# Fitting a minibinder to a mussel TIR domain

The surface covered by the binder was a largely hydrophobic stretch of helix and strand, rimmed by polar loops, on a TIR domain-containing protein from Mytilus.

Target sequence: MKLRHYQPLSDDFNYDAFISYSHKDIPWVKTLHDKLDSKGFSLCLYHKDFQGGMPIAECIVEAINSSRKVVFVITEDFLESSWGTYEIEMTRMHAFREGRESMVVVILRDDIEKDKLPKALKEIWSKVVCIVWPSDPDAPYNSEEKFYEKLCITLADGRKRINDDNNSNEIV

Starting binder, 80 residues: QLTKKERDEMRKEVERDLSFFTDELEKLLEENGIHHHHHFFFDFFDGHGKEFFFIQLAIFILIHLRRDLDIMDAEEEARQ

The predicted pose of the binder on its target:
């Protein structure tokens, strides 16, 4: 008998994504959550899902372990001030270069310039999924509707669905 | 394609680095008075966004790489 029955990786996750965000973005993140929740996606959010009585660091580790993807909401507030020692530690980390960058999703807000991004993110930038929130709601190729279409496709990647051919019209 | 020896060596690095970043996360939060679901967490987050981003990114990559190494080991054992 083989050592154990192995389940697909996507079946072991409680959440499609863990979302990392600033408190200044909570109203926007709540809208994001409500939209994706209505489409059947499960998101882990600090203000909704962290269990009282557990240290916050343990909550973060557990959220990451229970989530198939991570979504970073990068805003101008995120980019303020100098870099920290952790950027250096990440460039030393061998696993970072061999990591699962396809599971990392970056939502860019506030028209952020690429030159201001952290070094570690720049090194994997061509490999991560980057989705830009429209600063111009009338942009013909990057409207809010197009943003959500791209995000839903990205979050569905690696997700197991029972009847995918019947669900293609439900994501609209 | 990784050999078993290469996977074992990588796992040791992953566990060491995971311990480092989880310890740094706990230290950072505790030094700023952030405990069990503390309501000041978001004020702290805004002041430490870059550190918090890198720590979370590191922990995410390490946890999922460890999971992949476990899957590779299980698949190899199943073929034997």
């Amino acid at each position: 008998m083989k050592l154990r029955h192995y389940q697909p990786l996507s079946d072991d996750f409680n959440y499609d994504a863990f979302i990392s965000y600033s408190h200044k973005d909570i109203p926007w993140v709540k809208t994001l959550h409500d939209k994706l929740d209505s489409k059947g996606f499960s998101l882990c959010l600090y203000h909704k899902d962290f269990q009282g009585g557990m240290p916050i660091a343990e909550c973060i580790v557990e959220a990451i372990n229970s989530s198939r993807k991570v979504v970073f909401v990068i805003t101008e507030d995120f980019l303020e001030s100098s870099w920290g020692t952790y950027e250096i530690e990440m460039t030393r980390m061998h696993a970072f270069r061999e990591g699962r960058e396809s599971m990392v999703v970056v939502i860019l807000r506030d028209d952020i310039e690429k030159d201001k991004l952290p070094k570690a993110l720049k090194e994997i930038w061509s490999k991560v999924v980057c989705i830009v929130w429209p600063s111009d709601p009338d942009a013909p190729y990057n409207s809010e509707e197009k943003f959500y279409e791209k995000l839903c496709i990205t979050l569905a990647d690696g997700r197991k669905r029972i009847n995918d051919d019947n669900n293609s019209n439900e994501i609209v | 394609q990784l050999t078993k020896k290469e996977r074992d060596e990588m796992r040791k690095e992953v566990e060491r680095d995971l311990s480092f970043f989880t310890d740094e996360l706990e230290k950072l939060l505790e030094e700023n008075g952030i405990h069990h679901h503390h309501h000041f967490f978001f004020d702290f987050f805004d002041g430490h966004g870059k550190e918090f981003f890198f720590i979370q990114l590191a922990i995410f990559i390490l946890i999922h790489l460890r999971r992949d190494l476990d899957i590779m080991d299980a698949e190899e054992e199943a073929r034997q």

The binder's second helix lay across target I60, I64, F72, M90 and V104. Its first helix ran past target A57 and Y86, and the connecting loop reached target H23 and Y46.

All structures and outcomes here were computed: they are plausible predictions, unverified by experiment. Mutations always refer to the binder, and each design was compared with the parent sequence, the best one up to that point.

## 1. Positions 42, 67 and 68

With F42->A, R67->Y and D68->E, the design ranked far worse and was dropped. Binder F42 had rested against target Y21, H23, I26 and Y46, binder R67 against target L9 and F13, and binder D68 had formed a salt bridge with target R100. The variant could not be placed reliably on the target, so the cause remained unclear.

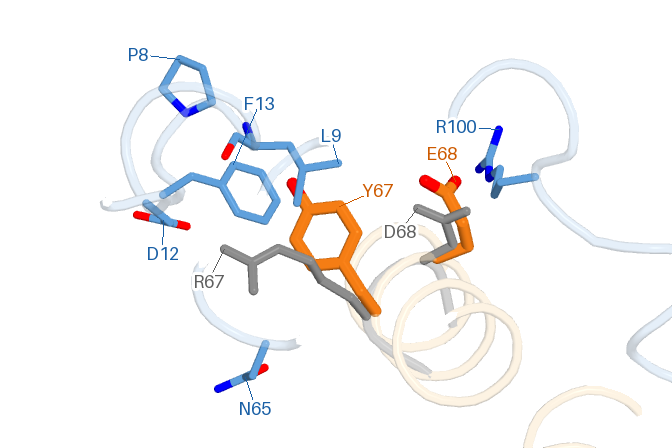
R67->Y and D68->E, overlaid on the earlier pose near target L9, F13 and R100, with old side chains gray, new ones orange and target residues blue. These views use one predicted model apiece and draw its polar contacts as dashes; only those that persist from model to model count as bonds in the text.

## 2. Positions 37 and 56

H37->Y and Q56->L improved the modelled interface, and this design became the parent sequence. Tyrosine gave up histidine's hydrogen bond to the target F50 backbone and lay against target Y46, F50 and I56. Leucine lost glutamine's hydrogen bonds to target S20 and Y46 but still met target F72. Nonpolar contact may have outweighed those bonds, though neither mutation was tested alone.

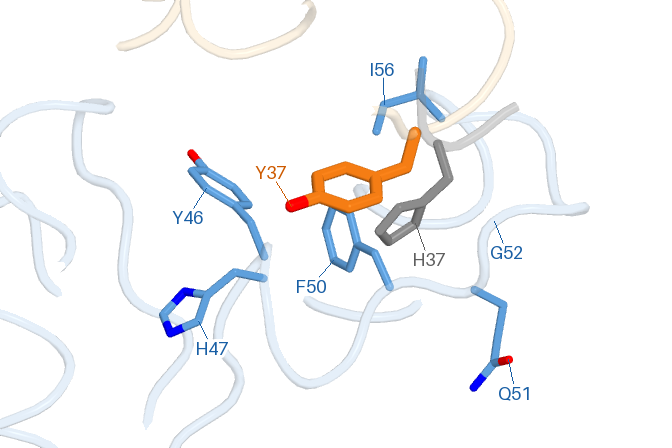
H37->Y beside target Y46, F50 and I56.

## 3. Positions 53 and 61

F53->W and I61->V were predicted to weaken binding, and neither was kept. Tryptophan retained phenylalanine's contacts with target F72, F78 and L121 and added I74, W83 and M90. The shorter valine lost target M93 while reaching R100. Binder K50 also lost its hold on target L79, so the larger ring may have displaced its neighbours.

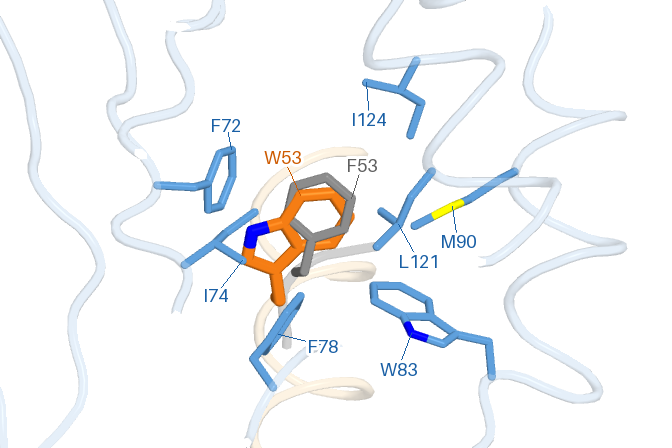
F53->W among target F72, F78, W83 and L121.

## 4. Positions 34 and 50

The modelled interface deteriorated sharply with I34->T and K50->F, leaving the parent sequence unchanged. The smaller, polar threonine lost isoleucine's contact with target I56, and binder H35 lost its backbone hydrogen bond to that residue. Phenylalanine touched target W83 and Y86 but could not replace lysine's side-chain hydrogen bonds to the target L79 and S81 backbone. Either site could have been responsible.

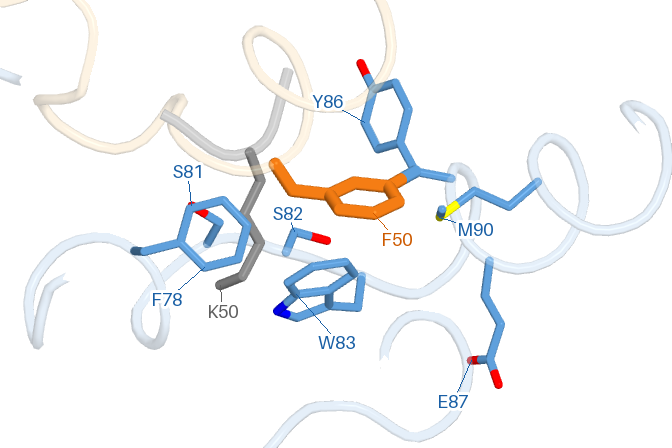
K50->F near target S81, W83 and Y86.

## 5. Positions 36 and 64

The design carrying H36->F and H64->E was expected to be a weaker binder and was set aside. Phenylalanine still covered target G53, M54 and P55, but lacked histidine's hydrogen bond to the M54 backbone. Glutamate only grazed target R68 and R100, whereas binder H64 had touched target F13 and M103 and hydrogen-bonded to the S67 backbone. Nearby positive charges apparently offered too little in return.

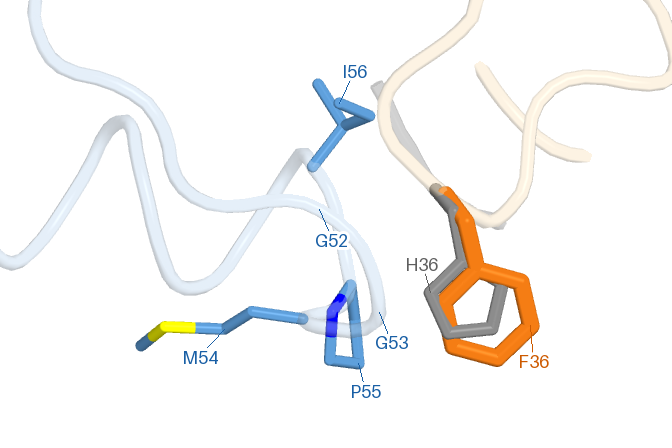
H36->F against target G53, M54 and P55.

## 6. Positions 42 and 51

F42->R and E51->F ranked worse, and the parent sequence stayed. Of the target patch spanning Y21, S22, H23, I26 and Y46, arginine at 42 kept only H23. Phenylalanine at 51 met target Y86, as glutamate had. Binder H36, Y37 and F41 also lost contacts, suggesting a wider shift of the loop.

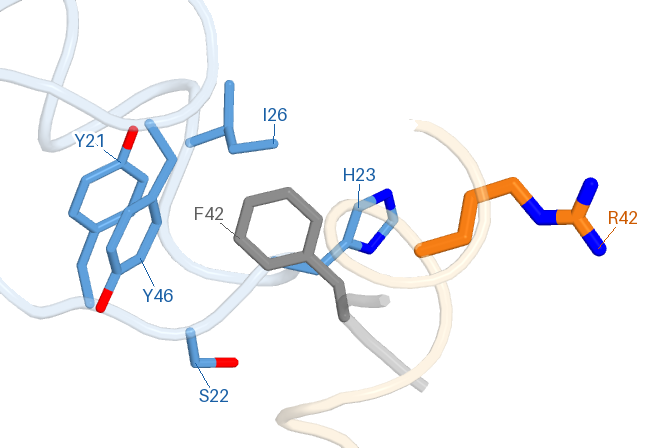
F42->R near target Y21, H23, I26 and Y46.

## 7. Positions 46, 50 and 74

Together, D46->L, K50->R and A74->R were predicted to weaken binding, and all were discarded. Leucine lost aspartate's faint contacts around target H23. Arginine at 50 hydrogen-bonded to the target backbone much as lysine had, and arginine at 74 gained a salt bridge with target D11. However, binder F41 left target I56, and binder F42 left target Y21 and H23. The new charge pair seemingly did not compensate.

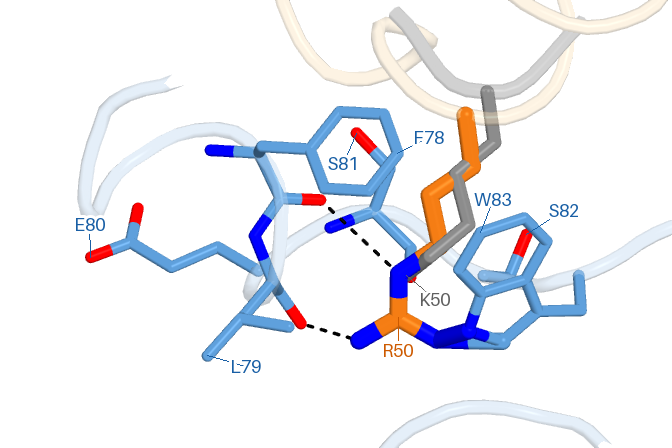
K50->R beside target F78, L79, S81 and W83.

## 8. Positions 59, 61 and 65

I59->L, I61->F and L65->A gave a design expected to be a stronger binder, which took over as the parent sequence. Isoleucine at 61 had touched target M93, A95 and F96; phenylalanine reached F96, R97, R100, E101 and V104. Meanwhile, position 59 loosened its contact with target I64, and alanine at 65 only brushed target F96 and R100. The broad ring, perhaps given room by the alanine, was a plausible but unisolated explanation.

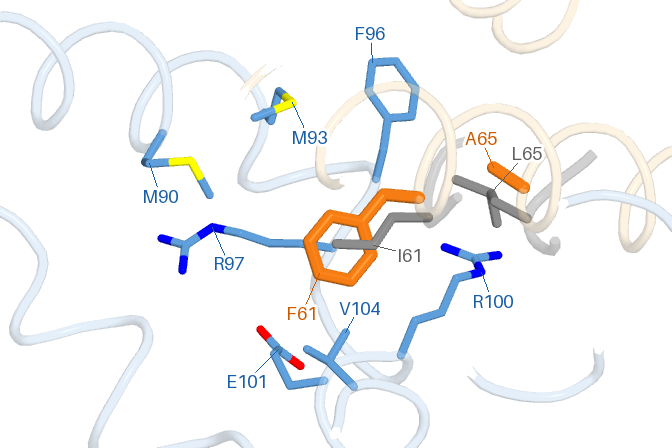
I61->F and L65->A near target F96, R97, R100 and V104.

## 9. Positions 46, 52 and 62

D46->S, F52->Y and L62->V left the ranking essentially unchanged and were not adopted. Serine lost aspartate's contact with target H23. Tyrosine still leaned on target I60, and valine on target F96. These two conservative swaps preserved their partners, and tyrosine's hydroxyl found no hydrogen bond to the target.

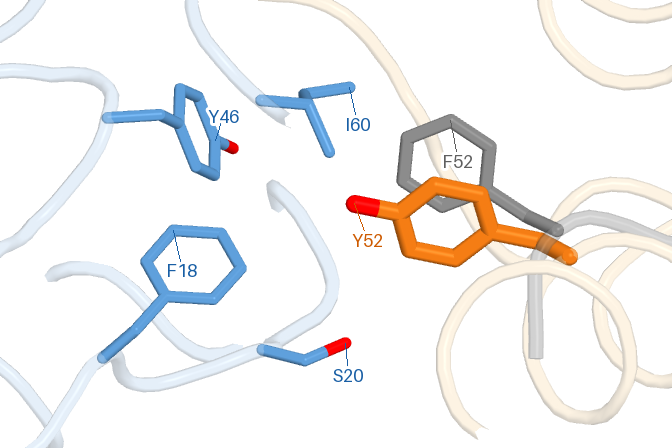
F52->Y near target F18, Y46 and I60.

## 10. Positions 36 and 42

With H36->P and F42->P, predicted binding held about level, so the parent sequence remained. Position 36 exchanged contacts with target G53 and P55 for a backbone hydrogen bond to target I56. Position 42 kept only target H23, while binder G47 gained a backbone bond to target S82. Proline restricts a loop's shape, which may have offset the lost packing; the ring at 42 appeared dispensable in this setting.

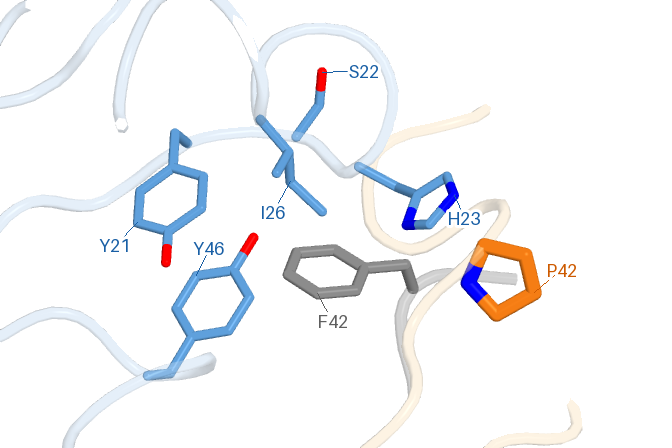
F42->P near target Y21, H23 and Y46.

## 11. Positions 50 and 56

K50->I and L56->K ranked far worse and went no further. In the parent sequence, binder K50 formed a salt bridge with target E80, and binder L56 nestled against target I60 and F72. No dependable bound arrangement emerged for the variant. Burying a charge at 56 would probably be costly, though branched isoleucine at 50 could also have interfered.

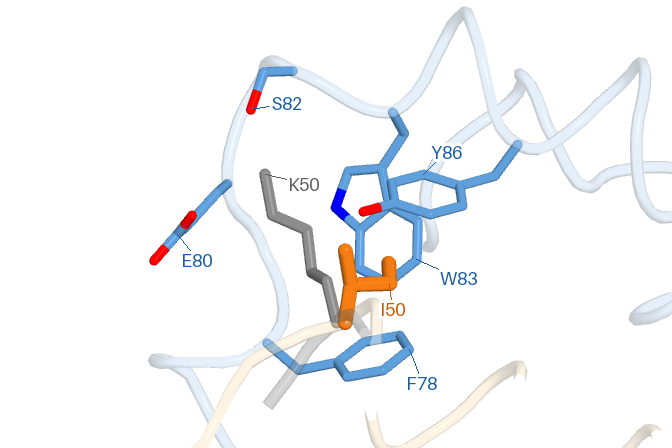
K50->I, overlaid on the earlier pose near target E80, S82 and W83.

## 12. Positions 57 and 67

L57->Y and R67->T were predicted to weaken binding greatly, and both were rejected. Tyrosine kept target F72 and V104 but traded M90 for R97 and I124, possibly fitting poorly in a site that had held leucine. Threonine lost arginine's hydrogen bond to the target S10 backbone and its contact with target F13, perhaps for lack of reach.

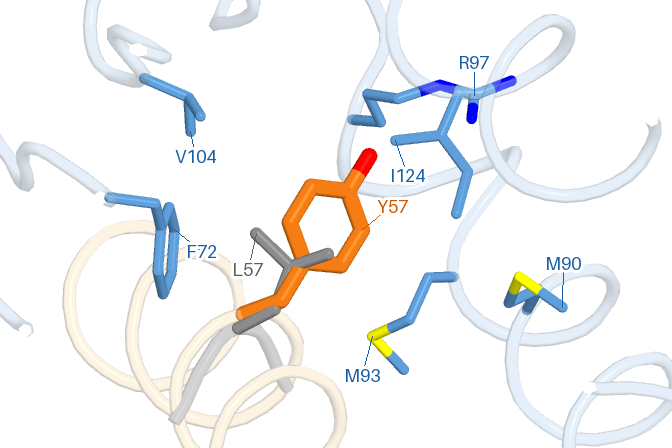
L57->Y among target F72, M90, V104 and I124.

## 13. Positions 22 and 50

The modelled interface improved with T22->I and K50->G, making this the new parent sequence. Isoleucine reached target V61, where threonine had made no lasting contact. Glycine surrendered the salt bridge with target E80 but formed backbone hydrogen bonds with target S81 and S82. Binder G47 and E51 also bonded to the S82 backbone. Removing the side chain may have let the chains draw closer, although the isoleucine could share the credit.

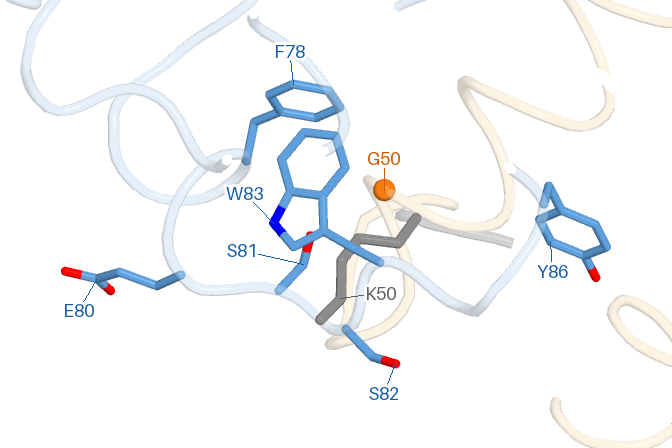
K50->G beside target E80, S81 and S82.

## 14. Positions 40 and 51

F40->H and E51->H made no clear difference to predicted binding and were not retained. Position 40 lost its contact with target Y46. Histidine at 51 preserved the backbone bond to target S82 and added a hydrogen bond to target Y86, while binder G50 lost its bond to S82. Gains and losses may have cancelled.

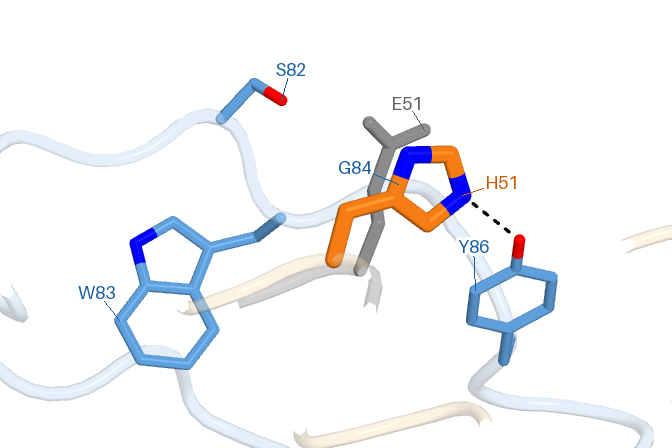
E51->H near target S82, W83 and Y86.

## 15. Positions 37 and 53

After Y37->L and F53->R, the modelled interface deteriorated, and the parent sequence stood. Leucine kept target F50 but lost H47. Arginine hydrogen-bonded to target S20 and stayed against F72 and F78, but lost L121. A charge probably suited this nonpolar pocket poorly. With tryptophan also appearing in a lower-ranked design, phenylalanine seemed the closest fit.

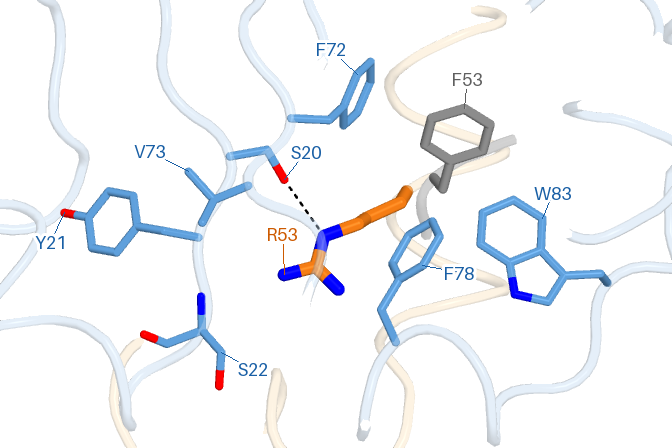
R53 from F53->R near target S20, F72 and F78.

## 16. Positions 67 and 70

The design with R67->Q and D70->N ranked about level with the parent sequence and did not replace it. Glutamine lost target S10 and F13 but hydrogen-bonded to both the backbone and side chain of target N65. Position 70 had no consistent target partner before or after. A flexible hydrogen-bond donor appeared sufficient at 67, even without a charge.

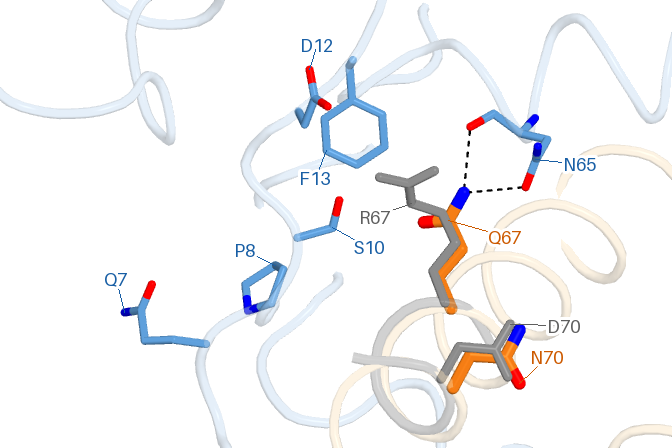
R67->Q and D70->N near target S10, F13 and N65.

## 17. Positions 45 and 54

F45->Q and F54->L barely moved the ranking, and neither was carried forward. Glutamine lost phenylalanine's contacts with target Y21 and S22. Leucine kept target W83 and Y86 but no longer reached A120. A smaller hydrophobic side chain thus seemed adequate at 54.

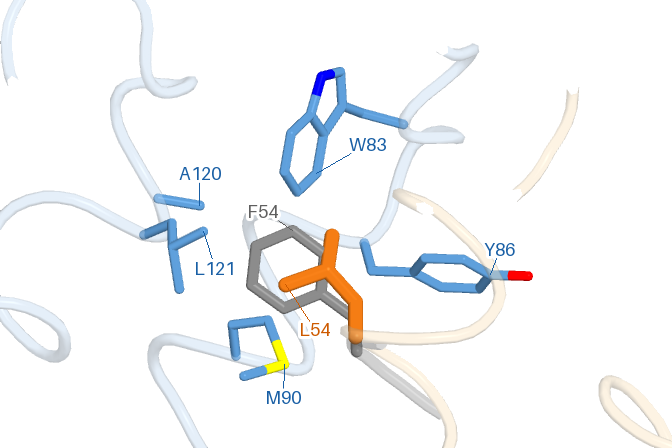
F54->L near target W83, Y86 and A120.

## What the predictions favor

Design 13 was the best overall, ranking far better than the start with a confidently predicted interface. It carried T22->I, H37->Y, K50->G, Q56->L, I59->L, I61->F and L65->A.

Final sequence: QLTKKERDEMRKEVERDLSFFIDELEKLLEENGIHHYHHFFFDFFDGHGGEFFFILLALFFLIHARRDLDIMDAEEEARQ

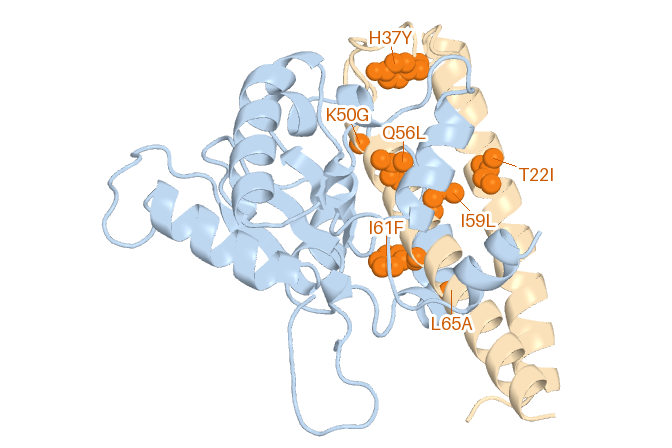
The final complex, with the target pale blue, the binder pale orange and side chains that differ from the start shown as orange spheres.

Because the mutations came in groups, preferences at single positions remained inferences. The predictions favored a hydrophobic second helix: binder F53 against target F72, F78 and L121, binder L56 against target F72, and binder L57 and F60 around target V104. They also favored the broad ring of binder F61 beside target R97 and R100.

Around that core, they favored glycine at 50 for backbone bonding to target S81 and S82, isoleucine at 22 against target V61, and tyrosine at 37 against target F50. Binder I34 and H64 appeared worth keeping, along with arginine or glutamine at 67. Positions 40, 42, 45 and 54 tolerated some substitutions.

The changes to avoid, on these predictions, were charges at 53 or 56, larger side chains at 53 or 57, and bulky hydrophobic residues at 50. A snug nonpolar core and close backbone pairing appeared to serve this target better than extra bulk or an added salt bridge.